Q: The target is deoxyuridine 5'-triphosphate nucleotidohydrolase from an unclassified Halorubrum.

Target sequence: MFDSGATVAAALEAGDADLDDAQRQPNGVDLTADEIFDQSTPGRIGRDGKRVGERDPVPLDDGAYRLDPGTYVVRYGEPVRIPEGRIGFVLPRSTLLRNSCTLDTAVWDAGYEGVGEGRLDVGHAIEIEPGARIAQLVLAEADHDGAYEGSYQGENL

Starting minibinder: SGEEEEQNARDDRIMELLIGILERAAALNDANQVALTALVAAHFMRQSGDPRMPEYRRRVLGILAEYAASQ

A model of the two together, with the target as the first chain:
């Protein structure tokens, strides 16, 4: 079953997030856009290793990220710590979808701690201010074999 | 590839979890949990490259159809 918004908020506060009341939802917590990136060099996925391609910050222009159609990486504004017995999913907010954009984020396992990132797909030109609410984190109860020990543990902290 | 196989295996486990939540929510007649779980599953299936996603989609739709018929 999915947790209440209060339980999700506790996971973000355990990660040292400072949440605004507007972010709190009945079964989740809204995540904000902190920084947006273009990718500039190819990544590599090998049998025994991997590399994320280099990326460049999109500059602010009059206080906003002005995005042409394309695919970007967004870093969320909120640190998180996913508790034991939980799994996290990140959904795009309806405002993003209504502006012909979507957002994909990898699933967050129990024990993950960090500031996560998502793939922002821009279907039509949009302006996004830093701190704008673009996504929502929800947590479900999950039985799991051990805690998160992946490559991104502690990222962006 | 080993990393692709690991990702597909992880995505399979996540889908089994979501289907289990959906079945439990439907059995409890918890409309909010049914709706939320369906949304999460739909979003996850769209972003997964796992070749088994059409099978999972059919299972999710089957559960939702049965739940809707019971309302």
């Amino acid at each position: 079953m999915f947790d209440s918004g209060a339980t999700v908020a506790a996971a973000l506060e355990a990660g040292d997030a400072d949440l605004d009341d507007a972010q709190r939802q009945p079964n989740g917590v809204d995540l904000t856009a902190d920084e947006i990136f273009d990718q500039s060099t190819p990544g590599r996925i090998g049998r025994d290793g991997k590399r994320v391609g280099e990326r460049d910050p999109v500059p602010l222009d009059d206080g906003a990220y002005r995005l042409d159609p394309g695919t970007y990486v967004v870093r969320y504004g909120e640190p998180v710590r996913i508790p034991e017995g939980r799994i996290g999913f990140v959904l795009p907010r309806s405002t993003l979808l209504r502006n012909s954009c979507t957002l994909d984020t990898a699933v967050w396992d129990a024990g993950y701690e960090g500031v996560g990132e998502g793939r922002l797909d821009v279907g039509h030109a949009i302006e996004i201010e830093p701190g704008a609410r673009i996504a929502q984190l929800v947590l479900a109860e999950a039985d799991h074999d051990g805690a998160y020990e992946g490559s991104y543990q502690g990222e962006n902290l | 590839s080993g990393e692709e196989e690991e990702q597909n295996a992880r995505d399979d486990r996540i889908m089994e979890l979501l289907i289990g939540i959906l079945e439990r929510a439907a059995a409890l007649n918890d409309a909010n949990q049914v709706a939320l779980t369906a949304l999460v599953a739909a979003h996850f299936m769209r972003q997964s490259g796992d070749p088994r996603m059409p099978e999972y989609r059919r299972r999710v739709l089957g559960i939702l159809a049965e739940y809707a018929a019971s309302q």

All structures and binding outcomes here are computed predictions, untested by experiment.

What does L18R do in the binder's first helix?

A: It is predicted to bind far worse. L18 rests against the target's F89, whereas the arginine variant has no reliable bound pose. A charge is probably a poor match for that aromatic surface.

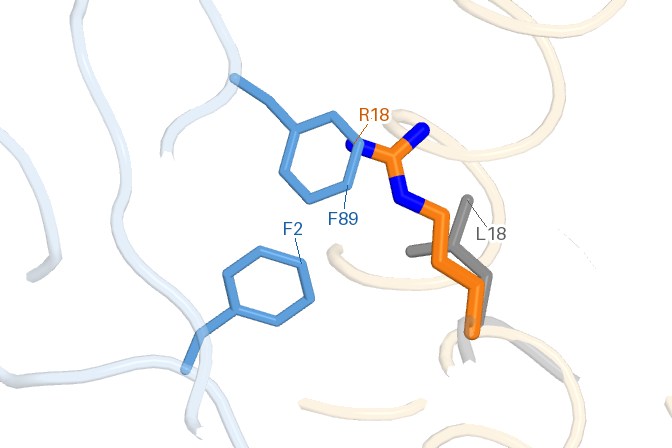
L18R is overlaid on the earlier pose, with the old side chain gray, the new one orange and target residues F2 and F89 blue. Each close-up shows one of several predicted models, with close polar atoms joined by dashes; the text goes by what most predictions agree on, which may be fewer bonds.

Q: What about R24V, further along that helix?

A: Predicted binding is greatly reduced. R24 lies against the target's M1, and with valine the binder cannot be placed with confidence. Valine is short, uncharged and less suited to a helix, any of which might matter.

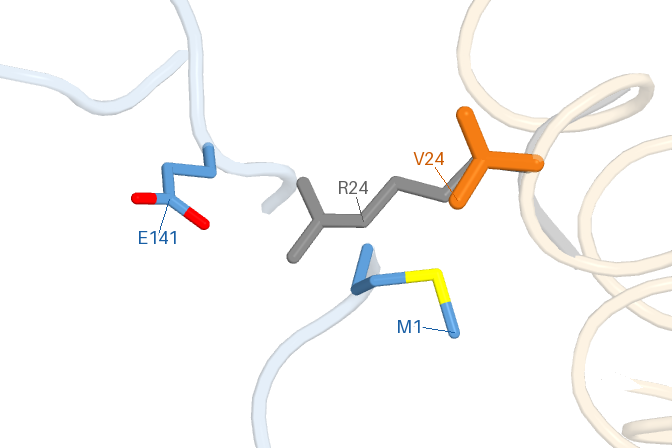
R24V is overlaid on the earlier pose beside target M1 and E141.

Q: And R24M, with a longer side chain?

A: This too is expected to hurt badly, leaving no dependable pose. Methionine is flexible and comfortable in helices, so the loss it shares with valine, a positively charged polar tip, is the likelier cause.

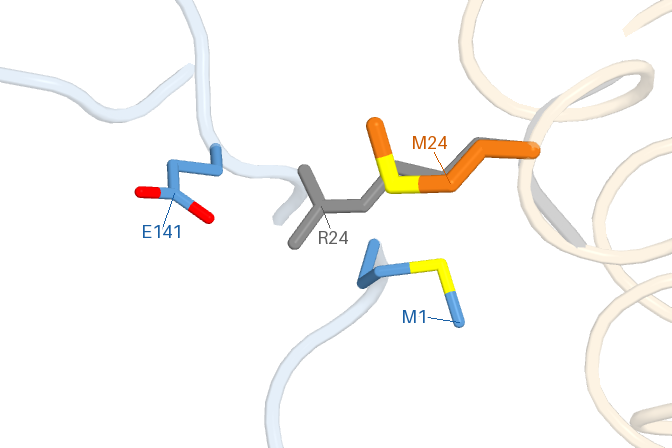
R24M is superimposed on the earlier pose near target M1 and E141.

Q: How does S1H+L36V fare?

A: The pair is predicted to diminish binding sharply, and no convincing complex emerges. Binder S1 has no steady target contact, while L36, in the second helix, sits against the target's F2 and N27. Valine may fall short of them, though this round does not separate the substitutions.

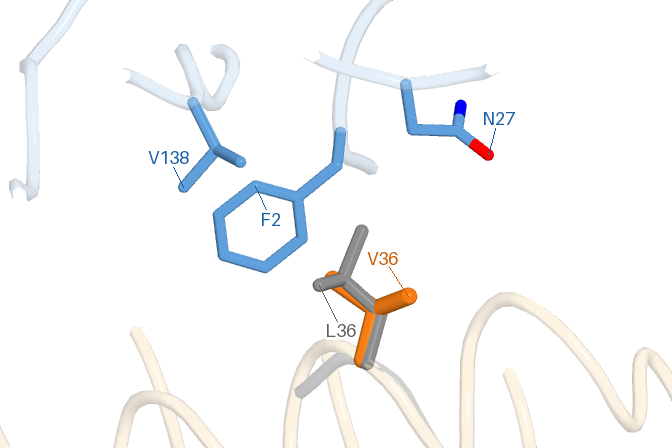
L36V is overlaid on the earlier pose with target F2, N27 and V138.

Q: What happens with R10H+R24K, both in the first helix?

A: Predicted binding is improved, and this becomes the incumbent. R10 lies against the target's V107, hydrogen-bonds to its backbone and forms a salt bridge with target D109; histidine only grazes them. K24 keeps the positive charge and the contact with target M1, while binder V40 loses touch with target L91. These contacts do not explain the gain, and neither substitution can take sole credit.

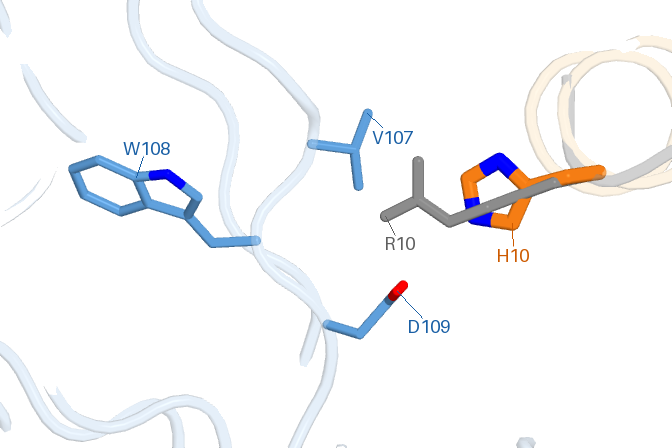
R10H is shown with target V107, W108 and D109.

Q: On that incumbent, what does Q33Y do in the second helix?

A: It is predicted to bind much worse. Q33 nestles against the target's M1 and F2 and hydrogen-bonds to the F2 backbone; tyrosine keeps only M1. Binder V40 regains target L91, but binder L18, A25 and N32 lose their respective contacts with target F2, M1 and N27. Glutamine's amide may hold the target's N-terminus where neighbouring side chains can reach it.

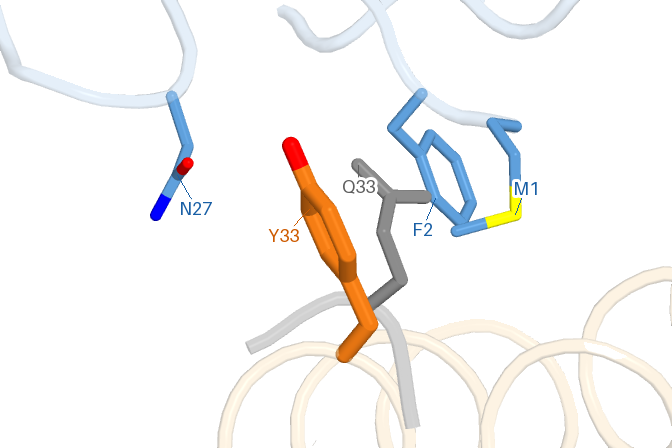
Q33Y appears beside target M1, F2 and N27.

Q: What about G49S, in a binder loop?

A: It is expected to help, and it joins the incumbent. Neither residue makes steady contact with the target, so the interface offers no explanation. Serine is less flexible than glycine and might steady the loop.

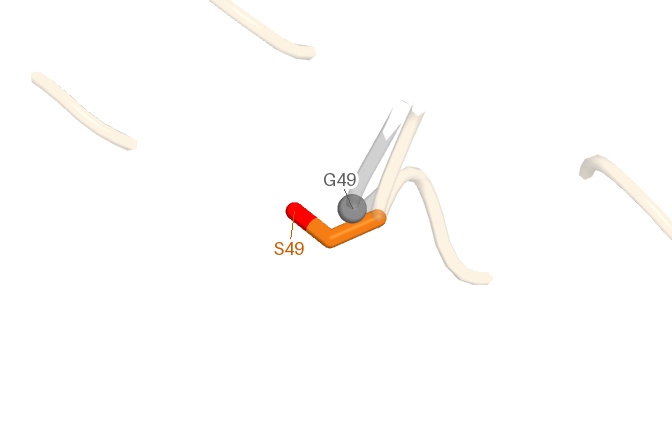
G49S is shown with no target residue close enough to draw.

Q: How does L18W+Q47R turn out, with a substitution in each helix?

A: Predicted binding is severely reduced, with no trustworthy pose. In the incumbent, L18 meets the target's F2 and F89, while Q47 lies against target D104 and hydrogen-bonds to the backbone of T105. Tryptophan may be too bulky, or arginine may disrupt that bond; their effects cannot be separated here.

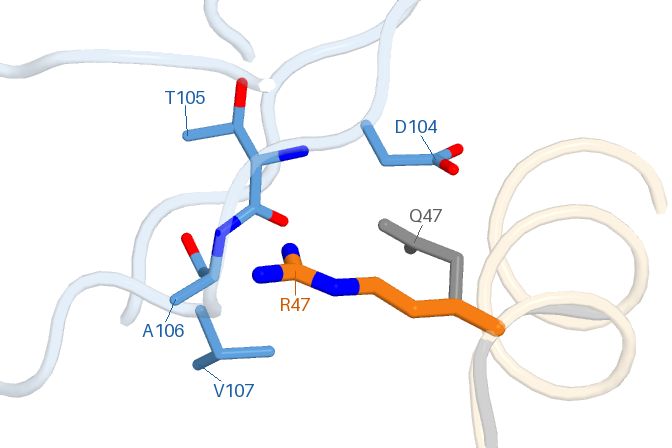
Q47R is overlaid on the earlier pose with target D104, T105, A106 and V107.

Q: And E3D+N32S?

A: Predicted binding is essentially unchanged, so the incumbent stays. Early in the first helix, E3 brushes the target's I45 and G46, and aspartate brushes the target's G46 and R47. In the second helix, serine gives up N32's hydrogen bond to target N27. That bond seems dispensable, unless E3D offsets its loss.

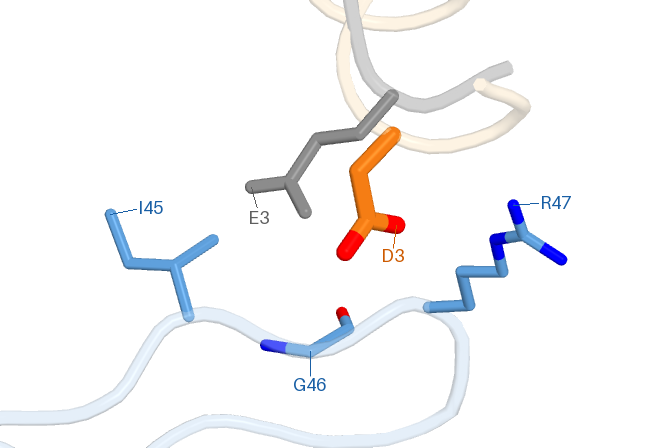
E3D is drawn near target I45, G46 and R47.

Q: What does L18F do?

A: It is expected to hurt substantially. Phenylalanine still meets the target's F2 and F89, but binder A25 loses target M1. The larger, stiffer ring may nudge the first helix and the target's N-terminus apart. Alongside the arginine and tryptophan variants, this suggests that leucine's size and shape matter as well as its hydrophobicity.

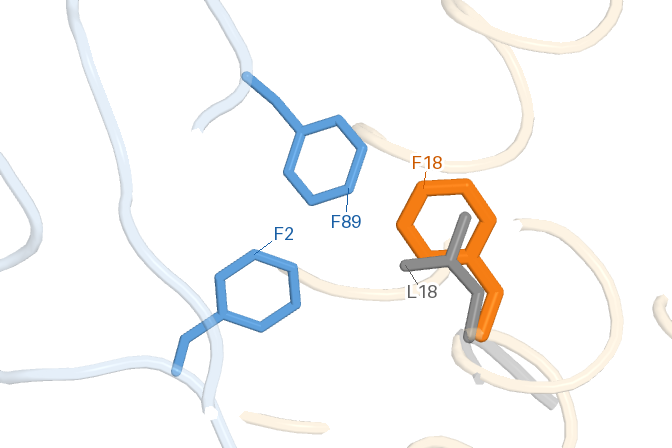
L18F is shown with target F2 and F89.

Q: What about I21K, a helical turn further on?

A: The variant is predicted to bind far worse. I21 presses against the target's M1 and F2. Lysine instead contacts target A140 and hydrogen-bonds to the backbone of E141, and binder A25 again loses M1. A new polar bond apparently cannot replace hydrophobic cover for the target's N-terminus.

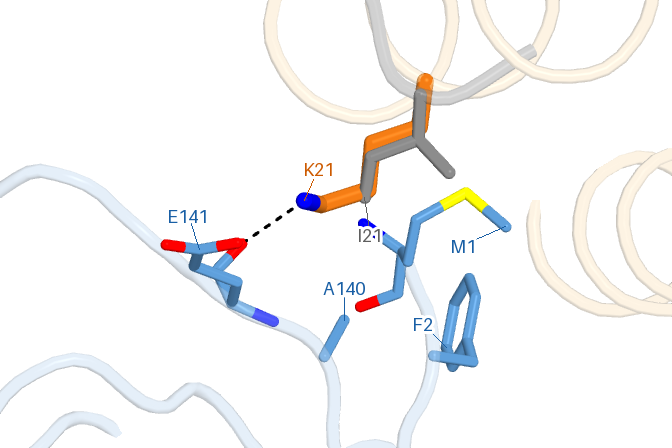
I21K appears with target M1, F2, A140 and E141.

Q: How does F44L fare in the second helix?

A: Predicted binding is reduced. F44 sits against the target's V107, which leucine scarcely reaches. Both side chains are hydrophobic, so the ring's greater reach and surface probably make the difference.

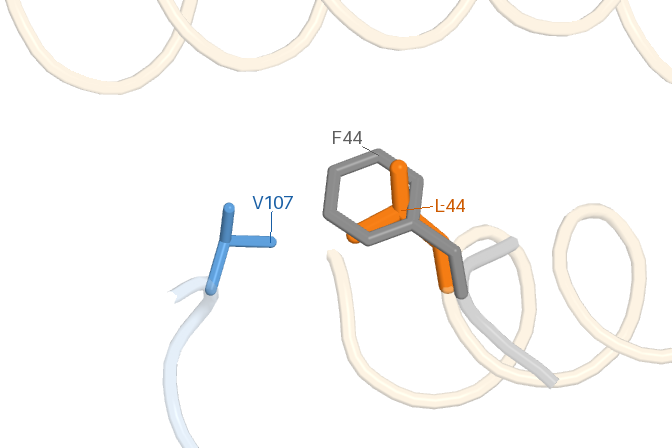
F44L is drawn beside target V107.

Q: And Q47N, in the same helix?

A: It is predicted to diminish binding. Asparagine stays against the target's D104 and adds a hydrogen bond to it, but loses glutamine's bond to the backbone of target T105. The same amide, on a side chain one carbon shorter, seems less well placed.

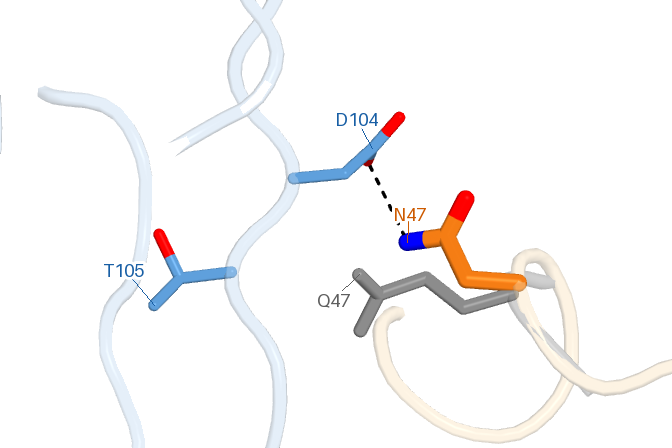
Q47N is shown with target D104 and T105.

Q: What comes of L17K+L39Y?

A: Together they are expected to hurt a great deal. In the first helix, L17 leans on the target's A142, and lysine trades that for a hydrogen bond to the backbone of target D143. In the second, position 39 touches target L91 as either leucine or tyrosine. The lost hydrophobic contact is a plausible cause, but tyrosine's bulk could contribute.

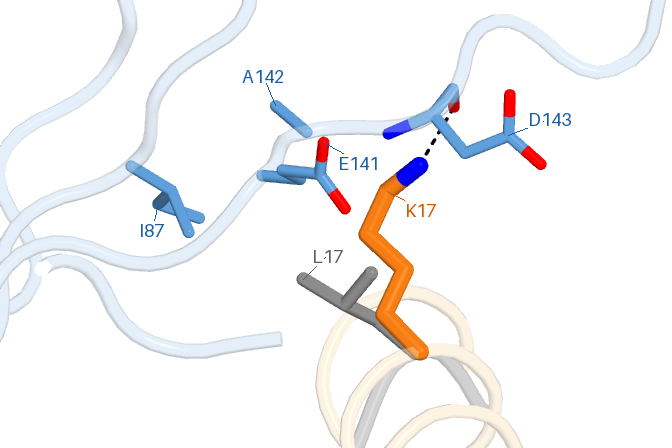
L17K appears with target I87, E141, A142 and D143.

Q: What does L39Q do by itself?

A: It is predicted to boost binding and is carried forward. Glutamine lies against the target's L91 just as leucine does, so the contacts leave the gain unexplained. If the position is partly exposed, glutamine might keep that contact while offering its amide to water.

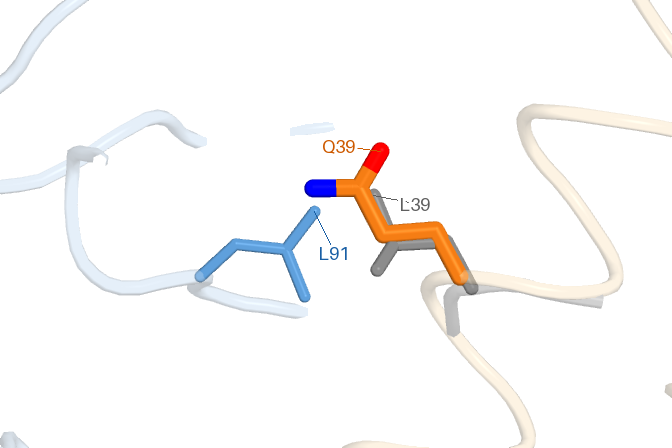
L39Q is drawn beside target L91.

Q: What about D50S, in the loop after the second helix?

A: Predicted binding stays about level, and the incumbent is kept. Neither aspartate nor serine has a lasting contact with the target, which may be why removing the charge matters little.

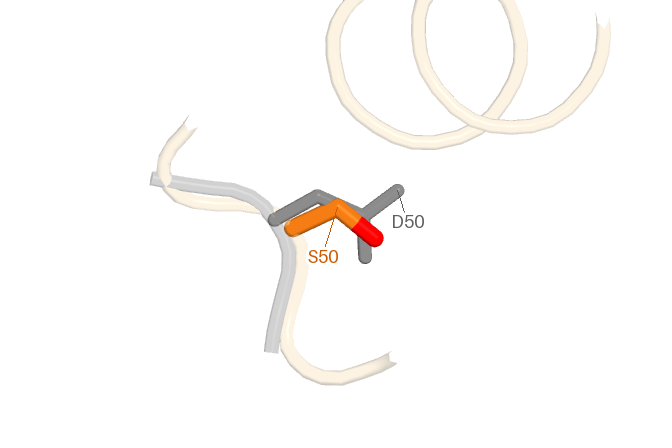
D50S is shown with no target residue near enough to include.

Q: How does Q33T fare?

A: It is predicted to bind far worse. Threonine touches the target's M1 but loses both the packing and the backbone bond with F2. Binder H10 gains a hydrogen bond to target D109, and binder I14 gains contact with target I87. However, binder L18, A25 and N32 lose the same partners as with tyrosine. With a larger and a smaller replacement behaving alike, glutamine's particular reach and amide appear important.

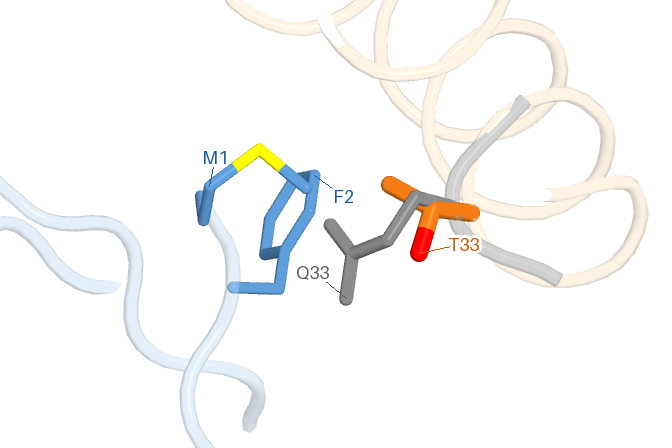
Q33T appears beside target M1 and F2.

Q: And D50N?

A: Predicted binding is effectively unchanged, so it is not adopted. Asparagine, like aspartate and serine, makes no steady target contact from this loop, again suggesting that the charge is unimportant.

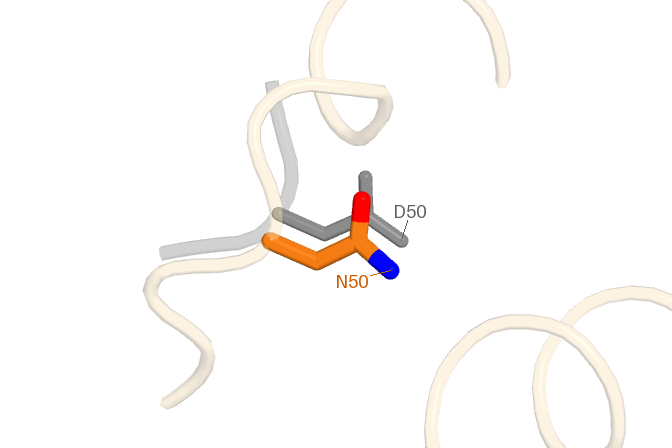
D50N is shown without target residues, as none lies close enough.

Q: Which design is best overall?

A: The incumbent carrying R10H+R24K+L39Q+G49S, which has a confidently modelled interface and is predicted to bind far better than the starting design.

Its sequence is: SGEEEEQNAHDDRIMELLIGILEKAAALNDANQVALTAQVAAHFMRQSSDPRMPEYRRRVLGILAEYAASQ

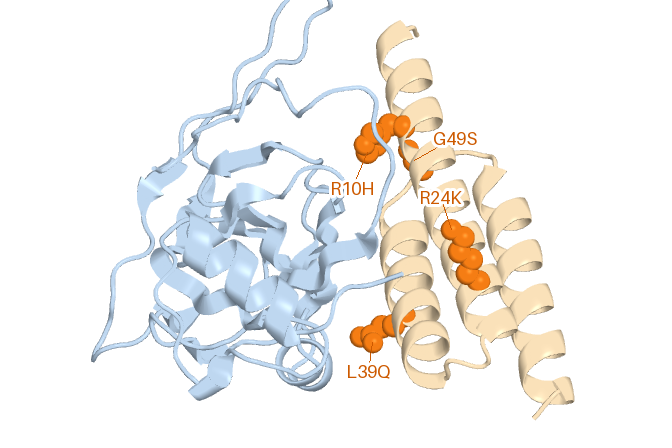
The whole final complex shows the target in pale blue, the binder in pale orange and the side chains that differ from the start as orange spheres.

Q: What does this target want from a binder?

A: The predictions favor closely fitted hydrophobic side chains over the target's M1, F2, F89, L91 and V107. On the binder's first helix, I14 covers F89 and V107, L18 spans F2 and F89, I21 and A25 meet the target's N-terminus, and L17 reaches target A142. On the second, L36, T37 and V40 gather around F2, with V40 also reaching F89 and L91, and F44 is preferred to leucine against V107.

They also favor polar side chains long enough to reach the target's backbone. Binder Q33 bonds to target F2, and binder H43, never varied here, bonds to target L103 while resting on L91 and P92. Glutamine is preferred to asparagine at binder position 47, although the final model retains only its packing against target D104. Elsewhere on the binder, the predictions favor glutamine at 39, serine at 49 and probably a positive charge at 24, with H10 supported only in combination with K24.

They argue against a positive charge at binder positions 18 and 21, extra bulk at 18, and tyrosine or threonine at 33. Lysine at 17 and valine at 36 are also suspect, though each appears only in a pair. In these models, a new hydrogen bond does not make up for disturbed packing around the target's M1 and F2.